Biochemist: How does a binder grip helices where glutamates and arginines lie among small and greasy residues? Burying a charge without a partner is costly. That is the problem at this site on a DUF5610 domain-containing protein from Alphaproteobacteria.

The target sequence is: MGTSASSKGSGRDQPLVPPWADDEPGKPLPQAEPKRFKAFRQSFGKYLQTRDPRDLQGSLGHYARTATGGSSVGPRRFGSVYNTGGDLYSVLSSLGGDGTIADDRGLSQASLTGQPLDVVCQRLSEALAPANGDADRIRASIDQAMIEILGENEFDPARLDEETIQRILGEYLSQSVFQEIVEEVGGSWATGTETSTPEAEGALLETIRAVIEVNLGPRLEGKGKIVQADIRQFMRETINEVWATWEAYGE

The starting nanobody is: EVQLLESGGGLVQPGGSLRLSCAASGRTLSRLAMGWFRQAPGKGREFVATITWFLGSTYYGDSVKGRFTISRDNSKNTAYLQMNSLRAEDTAVYYCAAGRVLLSLIMSEDEVKYWGQGTQVTVSS

This is the structural model for those sequences.
């Protein structure tokens, strides 16, 4: 039992941001509140019953303020997401162009062209996912983003124009936030009917997409090819705005 | 230099369905959401639905949620509004709109950059 506070609601002392994920390592973290997910889970459970968007917004307010430690802390949890997103943008831009950067990572245009998209996603995920606790969520985020934007067709690098790559990045960031929330709620949002659980997950994802739409889209617009470091910064700024937006709900 | 052209309006019985189309001419409507408003006689314009370009997110007015579906086909630069389970109160001129969305995904009239000319939908026995 120790002196610990749990990041998942009980039993263990874990920081609000794991050191390996922290986008601002060395900056102090506030102490996690006891049962920090309780208000979020209760409000989300209410949303599952009412399907009122205001209840979903209220739950996201609790998630940002209390579960993750506020808008100055929550976005720090996504350091691996920002780094991999920069790599993803760079590799996809290469595949749509001369292929050099992608080749250096073992992802040649020739080896990927015409392959089923799920095979391409697996190879991208294996090459790009970090060697840390975010690996599985980042793989899922890459897979879902690629499928959502490109469909289930065979992979064709000619489809990777700048606008398509930017839409993949936007979906990747949306999925990354979604996957983090889904992991933290576990089975506590299950209602006992399968129909309501998939619908609720869809609503959550659409709410996340909305905030990312209005923040990331304009940052990427009209820039042509973007340097990798700027991609990481734009994603970071976008997630800062997501948390600022959610933190304001219900207040 | 974008023009929005609506089509698909007409007369339909209660409980019936219609599909509206809005074709955009000119350069691609990249980065602009497309949506629908409607105006019944003697009333103000009411928001109906939005679909975004970047992520394809959708939002619906409370009066149509569950009955109407908005979609878009980027290759045709066209948005669609599938209207099912139509009621007499759905009778209105339906306007296509393109513009930026705010955080709520509700497209305010003030945020609309381009308006279509409107197409009449009449739900009558």
């Amino acid at each position: 039992m120790g002196t610990s506070a749990s990041s998942k609601g009980s039993g263990r002392d874990q920081p609000l941001v794991p050191p390996w994920a922290d986008d601002e390592p060395g900056k102090p973290l506030p102490q996690a509140e006891p049962k920090r997910f309780k208000a979020f889970r209760q409000s989300f459970g209410k949303y599952l019953q009412t399907r009122d968007p205001r209840d979903l917004q209220g739950s996201l307010g609790h998630y940002a303020r209390t579960a993750t430690g506020g808008s100055s802390v929550g976005p720090r949890r996504f350091g691996s997401v920002y780094n991999t997103g920069g790599d993803l943008y760079s590799v996809l831009s290469s595949l749509g162009g001369d292929g050099t950067i992608a080749d250096d990572r073992g992802l040649s245009q020739a080896s990927l062209t015409g392959q089923p998209l799920d095979v391409v996603c697996q190879r991208l995920s294996e090459a790009l996912a970090p060697a840390n606790g975010d690996a599985d969520r980042i793989r899922a985020s890459i897979d879902q983003a690629m499928i959502e934007i490109l469909g289930e067709n065979e992979f064709d690098p000619a489809r990777l124009d700048e606008e398509t790559i930017q839409r993949i990045l936007g979906e990747y960031l949306s999925q990354s936030v979604f996957q983090e929330i889904v992991e933290e709620v576990g089975g506590s949002w299950a209602t006992g009917t399968e129909t309501s659980t998939p619908e609720a997950e869809g609503a959550l994802l659409e709410t996340i997409r909305a905030v990312i739409e209005v923040n990331l889209g304009p940052r990427l617009e009209g820039k042509g090819k973007i340097v990798q470091a700027d991609i990481r910064q734009f994603m970071r700024e976008t997630i800062n705005e997501v948390w600022a937006t959610w933190e304001a709900y219900g207040e | 230099e974008v023009q929005l052209l609506e089509s698909g309006g007409g007369l339909v019985q209660p409980g019936g369905s219609l599909r509206l189309s809005c074709a955009a001419s000119g350069r691609t409507l990249s980065r602009l959401a497309m949506g629908w408003f409607r105006q019944a006689p003697g009333k103000g314009r009411e928001f109906v639905a939005t679909i975004t370009w970047f992520l394809g997110s959708t939002y619906y007015g409370d009066s149509v949620k569950g009955r109407f579906t908005i979609s878009r086909d980027n290759s045709k630069n066209t948005a669609y509004l599938q209207m099912n389970s139509l009621r007499a109160e759905d009778t209105a001129v339906y306007y296509c709109a393109a513009g930026r969305v705010l955080l709520s995904l509700i497209m305010s009239e003030d945020e609309v950059k381009y308006w279509g000319q409107g197409t009449q939908v009449t739900v009558s026995s």

Structural biologist: Every structure and effect here is predicted, with no binding measurements behind it. Numbering runs sequentially along each chain, without an antibody scheme. At the start, the binder's CDR2 loop lies against target residues including Arg167, Gly170 and Glu213, flanked by contacts from CDR1 and CDR3. Each round mutates the best design so far, which we call the template.

Biochemist: Would L55I with S57R, both in CDR2, hurt how the binder sticks?

Structural biologist: Yes, it's predicted to hurt badly. In the template, Leu55 rests on the target's Gly170, Arg209, Ile212 and Glu213, while Ser57 hydrogen-bonds to its Glu206. The variant cannot be placed reliably. Isoleucine's branch near the backbone may fit poorly, or the arginine may be repelled by Arg209.

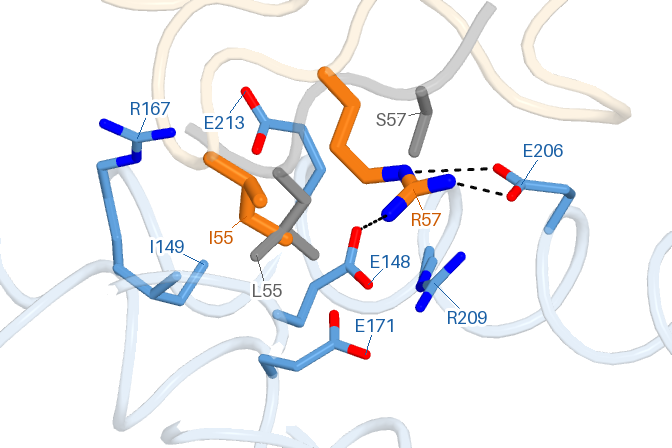
L55I and S57R near the target's Glu206, Arg209 and Glu213, with old side chains gray, new ones orange and target residues blue. In every panel, a dashed line is a polar contact in that particular model; the text counts only contacts that most of the models share.

Biochemist: Is the F54P variant a stronger binder than the template, or a weaker one?

Structural biologist: A far weaker one, by prediction. The binder's Phe54 lies among the target's Gln166, Arg167, Gly170, Glu213, Leu216 and Gly217, with a backbone hydrogen bond to Arg167. Proline yields no dependable binding mode, probably because it removes the aromatic ring and constrains the loop.

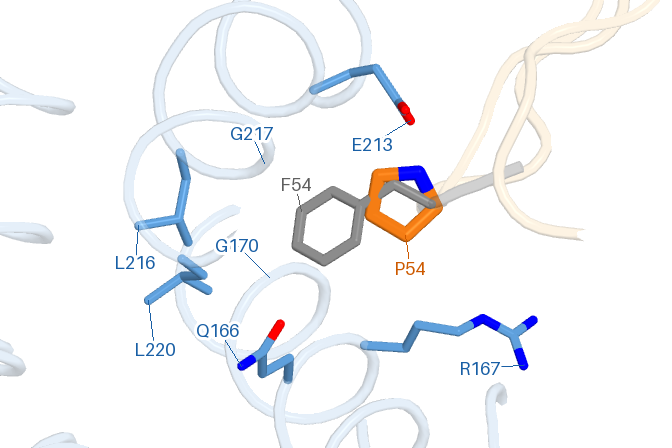
F54P laid onto the template's pose, near the target's Gly170, Leu216 and Gly217.

Biochemist: Do F54M, L55G and, in CDR3, L105V make the association less stable?

Structural biologist: Yes, the modelled association becomes much less stable. Phe54 and Leu55 supply much of the template's packing, and Leu105 touches the target's Ala210. No convincing complex forms. Lost nonpolar bulk is a plausible cause, though no single mutation can be blamed.

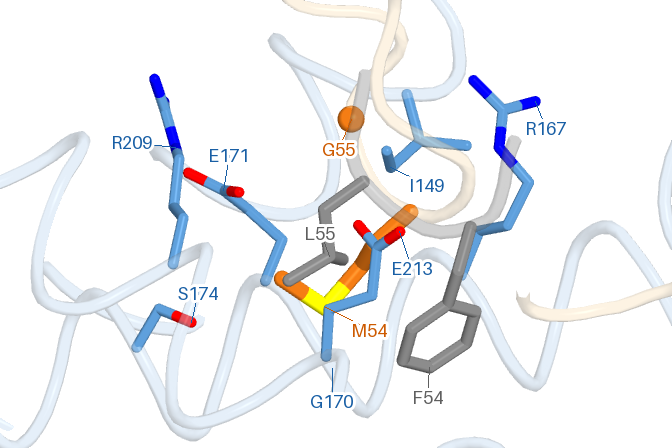
F54M and L55G near the target's Arg167, Gly170 and Glu213.

Biochemist: Would S30Q in CDR1, together with F54Y and G56S, hurt binding?

Structural biologist: Yes, a large loss is expected. The template's Ser30 hydrogen-bonds to the target's Glu163, and its Gly56 only grazes Glu213. The variant's placement is uncertain. Tyrosine may push a hydroxyl into the snug space around Phe54, but the other mutations could contribute.

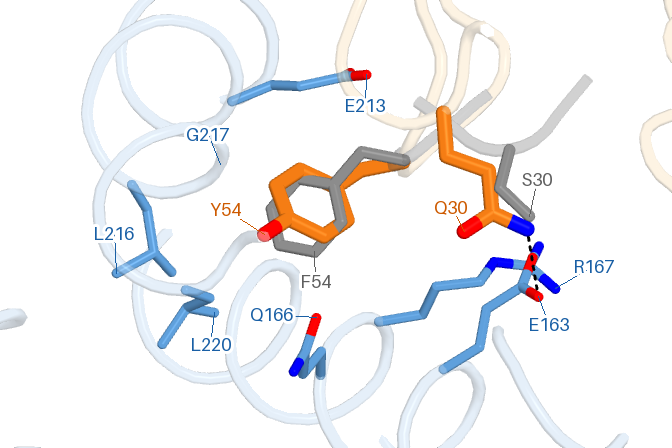
F54Y and S30Q near the target's Glu163, Gln166 and Leu216.

Biochemist: Do S30V, G56R and, in CDR3, L103I give a stronger or a weaker binder?

Structural biologist: A stronger one is predicted, and it becomes the template. Val30 gives up the Glu163 hydrogen bond, but Arg56 forms a salt bridge with that glutamate and leans on the target's Arg167 despite their like charge. Leu103 only brushed the target's Val214, whereas Ile103 meets its Pro53 and Gln57 and makes a backbone hydrogen bond to Thr207. The whole binder shifts too, bringing its Arg31 onto Pro218 and its Trp53 onto Gly217, so the credit cannot be apportioned.

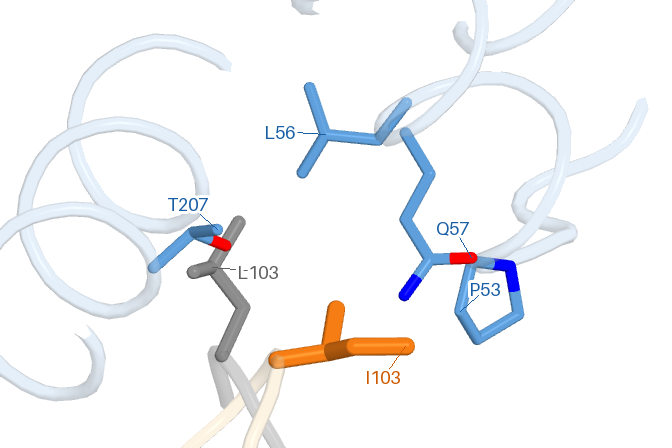
L103I near the target's Pro53, Gln57 and Thr207, with the old binder laid onto the new pose.

Biochemist: Do F54Y and I103L make this association less stable?

Structural biologist: Yes, much less stable in the prediction. The template's Phe54 now sits against the target's Gln166, Glu213, Gly217 and Leu220, and Ile103 has the contacts just described. The variant finds no trustworthy position. Tyrosine at 54 is shared with an earlier loss, which makes it the suspect.

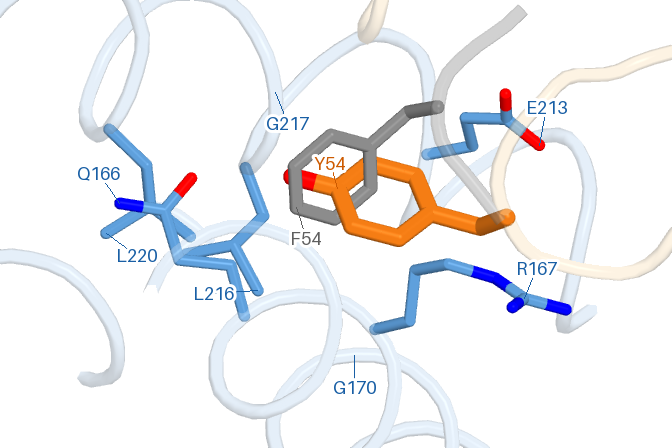
F54Y near the target's Gln166, Gly217 and Leu220.

Biochemist: Would F54H alone hurt?

Structural biologist: Yes, it's predicted to hurt severely, leaving no credible arrangement to inspect. Histidine keeps a flat ring but is smaller and more polar. I infer that the surface by the target's Gly217 and Leu220 needs more than aromatic character.

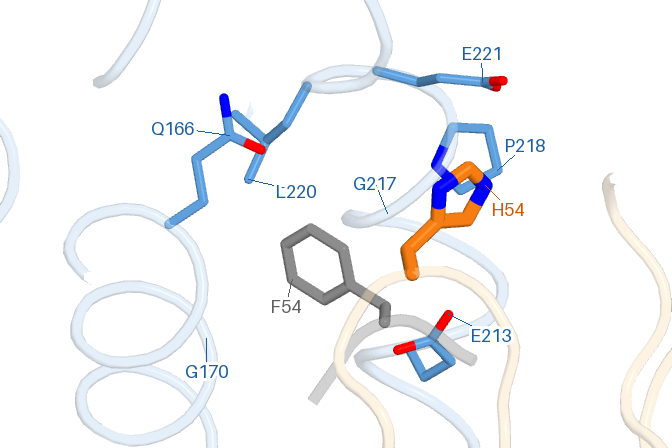
F54H near the target's Gln166, Gly217 and Leu220.

Biochemist: Which describes T52Y in CDR2 with L105A, stronger or weaker?

Structural biologist: Much weaker, as computed. Thr52 hydrogen-bonds to the target's Glu213, whereas Tyr52 merely presses against it and Ala210. Ala105 still touches Glu206, as Leu105 does in this template. Backbone hydrogen bonds from the binder's Leu55 to Arg167 and from its Ile103 to Thr207 also disappear. Covering a carboxylate while removing its partner may be the cost, though the shorter side chain at 105 could matter too.

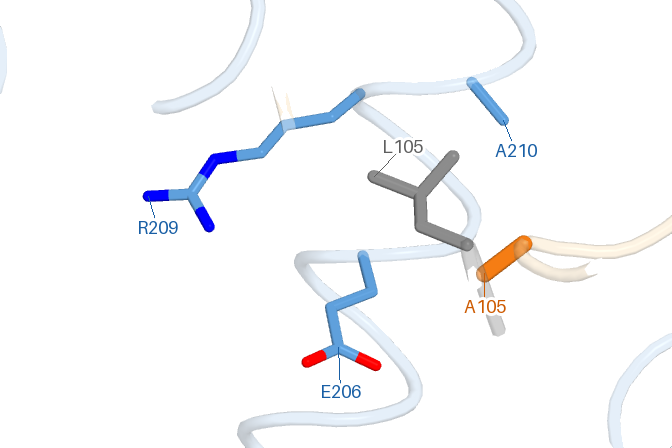
L105A near the target's Glu206, Arg209 and Ala210.

Biochemist: Does S57L make the association less stable?

Structural biologist: No, it's predicted to become more stable, so Leu57 joins the template. Ser57 hardly reaches the target's Arg209, while leucine lies against it, presumably along the arginine's hydrocarbon stem. The binder's Phe54 gains Gly170 and Leu216, and its Asn74 hydrogen-bonds to Glu163. That apparently outweighs losing those same backbone bonds at 55 and 103, along with the contact of the binder's Tyr59 with Glu206.

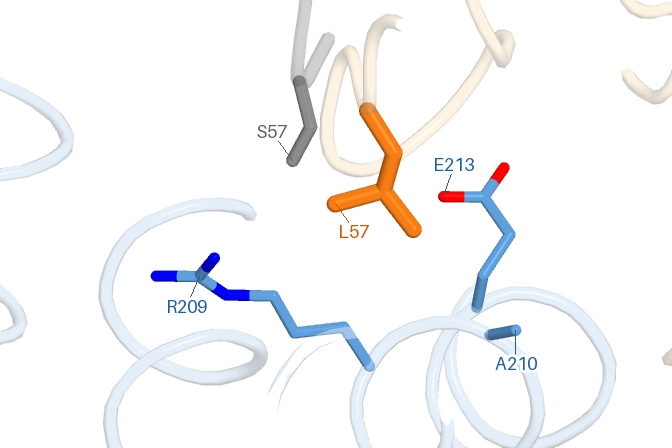
S57L near the target's Arg209, Ala210 and Glu213.

Biochemist: Would F54Y with L55G hurt?

Structural biologist: Yes, it should hurt greatly. Together, Phe54 and Leu55 cover the target from Arg167 and Gly170 across to Glu213, where each makes a backbone hydrogen bond. The variant has no well-defined docking position. Adding a hydroxyl while deleting the neighboring side chain probably spoils that fit.

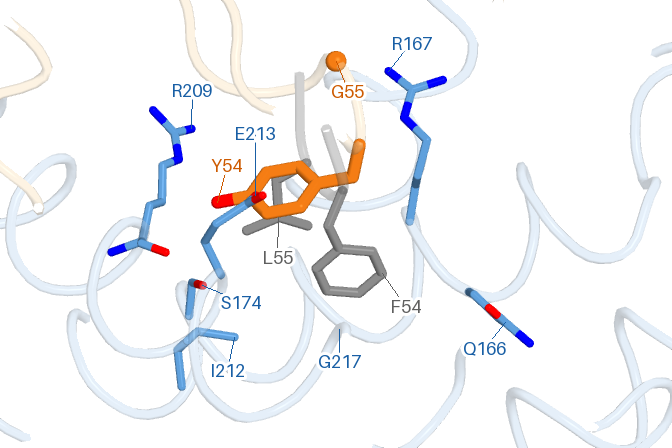
F54Y and L55G laid onto the template's pose, near the target's Arg167, Arg209 and Glu213.

Biochemist: Do F54T and L57Y make a stronger or a weaker binder?

Structural biologist: A far weaker one in the model, with no reliable complex. Threonine is probably too small and polar to replace the phenyl ring. That leaves open whether tyrosine could take over Leu57's contact with the target's Arg209.

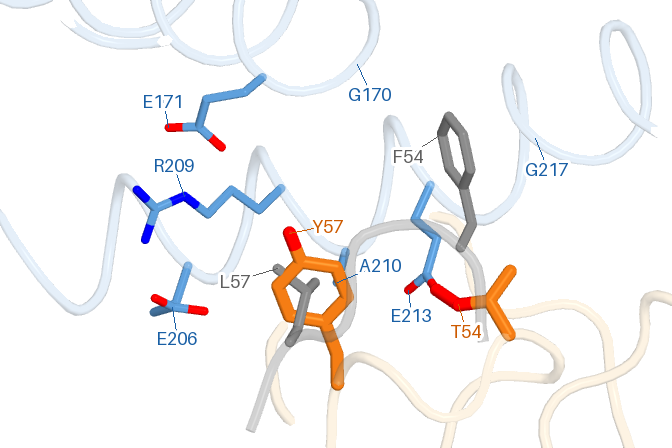
F54T and L57Y near the target's Gly170, Arg209 and Glu213.

Biochemist: Do L57G and, in CDR3, V101F destabilize the association?

Structural biologist: Yes, the computed association is much less stable. Gly57 loses Arg209, and the binder's Asn74 lets go of Glu163. Phe101 reaches the target's Ala210 where Val101 only skimmed Val214, and Tyr59 regains Glu206, but these apparently don't compensate. The result fits a useful role for Leu57, although Phe101 may also do harm.

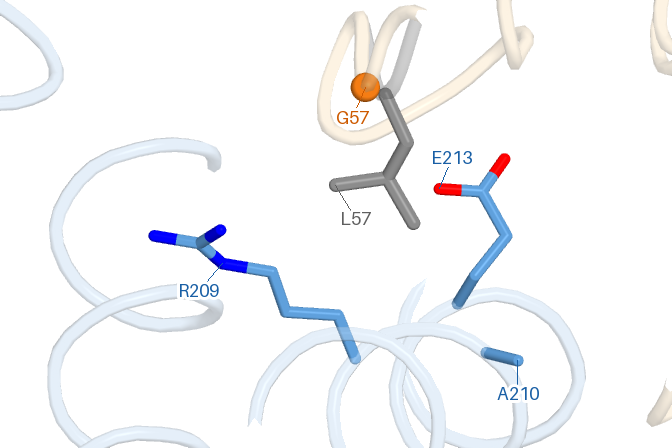
L57G near the target's Arg209, Ala210 and Glu213.

Biochemist: Would L32Q in CDR1 with I103L hurt?

Structural biologist: No, it should help, actually, and both are carried forward. In this template Ile103 only lightly touches the target's Ala210, Val211, Thr245 and Tyr249, whereas Leu103 settles onto Val211 and Val214, a natural hydrophobic match. Position 32 has no consistent target contact as either residue, so contacts don't explain any part it plays. I103L also accompanied F54Y in a predicted loss, which shows how a companion mutation can cloud a verdict.

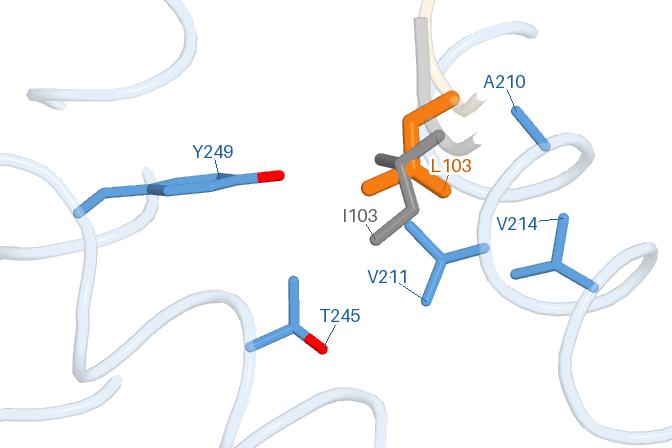
I103L near the target's Ala210, Val211 and Val214.

Biochemist: Is the variant with V30Y and R56Y stronger or weaker?

Structural biologist: Stronger, by prediction, and both are kept. Val30 touches the target's Glu221, and Tyr30 keeps that contact while also packing against and hydrogen-bonding to Glu163. Tyr56 surrenders the salt bridge to Glu163 but lies on Arg167 and hydrogen-bonds to it, without the like charge. Asn74 loses its bond to Glu163, while Phe54 regains its backbone bond to Arg167 and Leu103 adds Ala210. The tyrosines may be complementary, one tending the glutamate and the other the arginine.

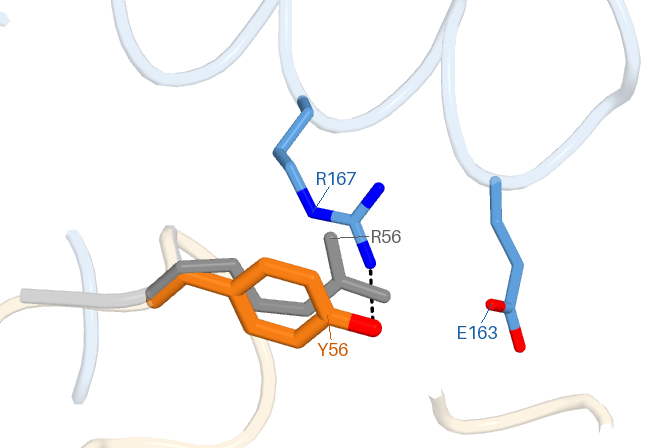
R56Y near the target's Glu163 and Arg167.

Biochemist: Which design is best overall?

Structural biologist: That last one. It carries S30Y, L32Q, G56Y and S57L relative to the start and is predicted to bind far better, with a confidently modelled interface.

Its sequence is: EVQLLESGGGLVQPGGSLRLSCAASGRTLYRQAMGWFRQAPGKGREFVATITWFLYLTYYGDSVKGRFTISRDNSKNTAYLQMNSLRAEDTAVYYCAAGRVLLSLIMSEDEVKYWGQGTQVTVSS

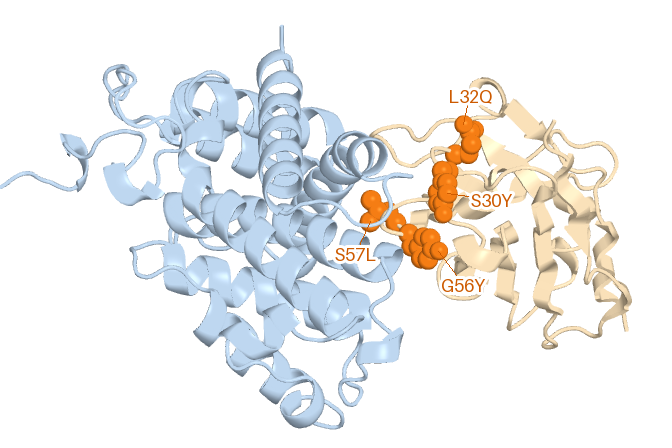
The final complex, with the target pale blue, the binder pale orange and side chains differing from the start as orange spheres.

Biochemist: So what does this target want from a binder?

Structural biologist: The predictions favor a hydrophobic CDR2 core, with Phe54 over the target's Gly170, Leu216, Gly217 and Leu220, Leu55 beside it and Leu57 on Arg209. The target's Glu213 is served by the binder's small Thr52 hydroxyl and by backbone bonds at positions 53 to 55. In CDR3, aliphatic Val101, Leu103 and Leu105 cover the target's Ala210, Val211 and Val214. At the charged rim, the favored partners are Tyr30 for Glu163, Tyr56 for Arg167 and Arg31 for Glu221.

Above all, the predictions argue against replacing Phe54, since every variant that did so fared far worse. They also discourage changing Leu55, adding bulk at 52, and shrinking 57 or 105, though those warnings come only from combined mutations.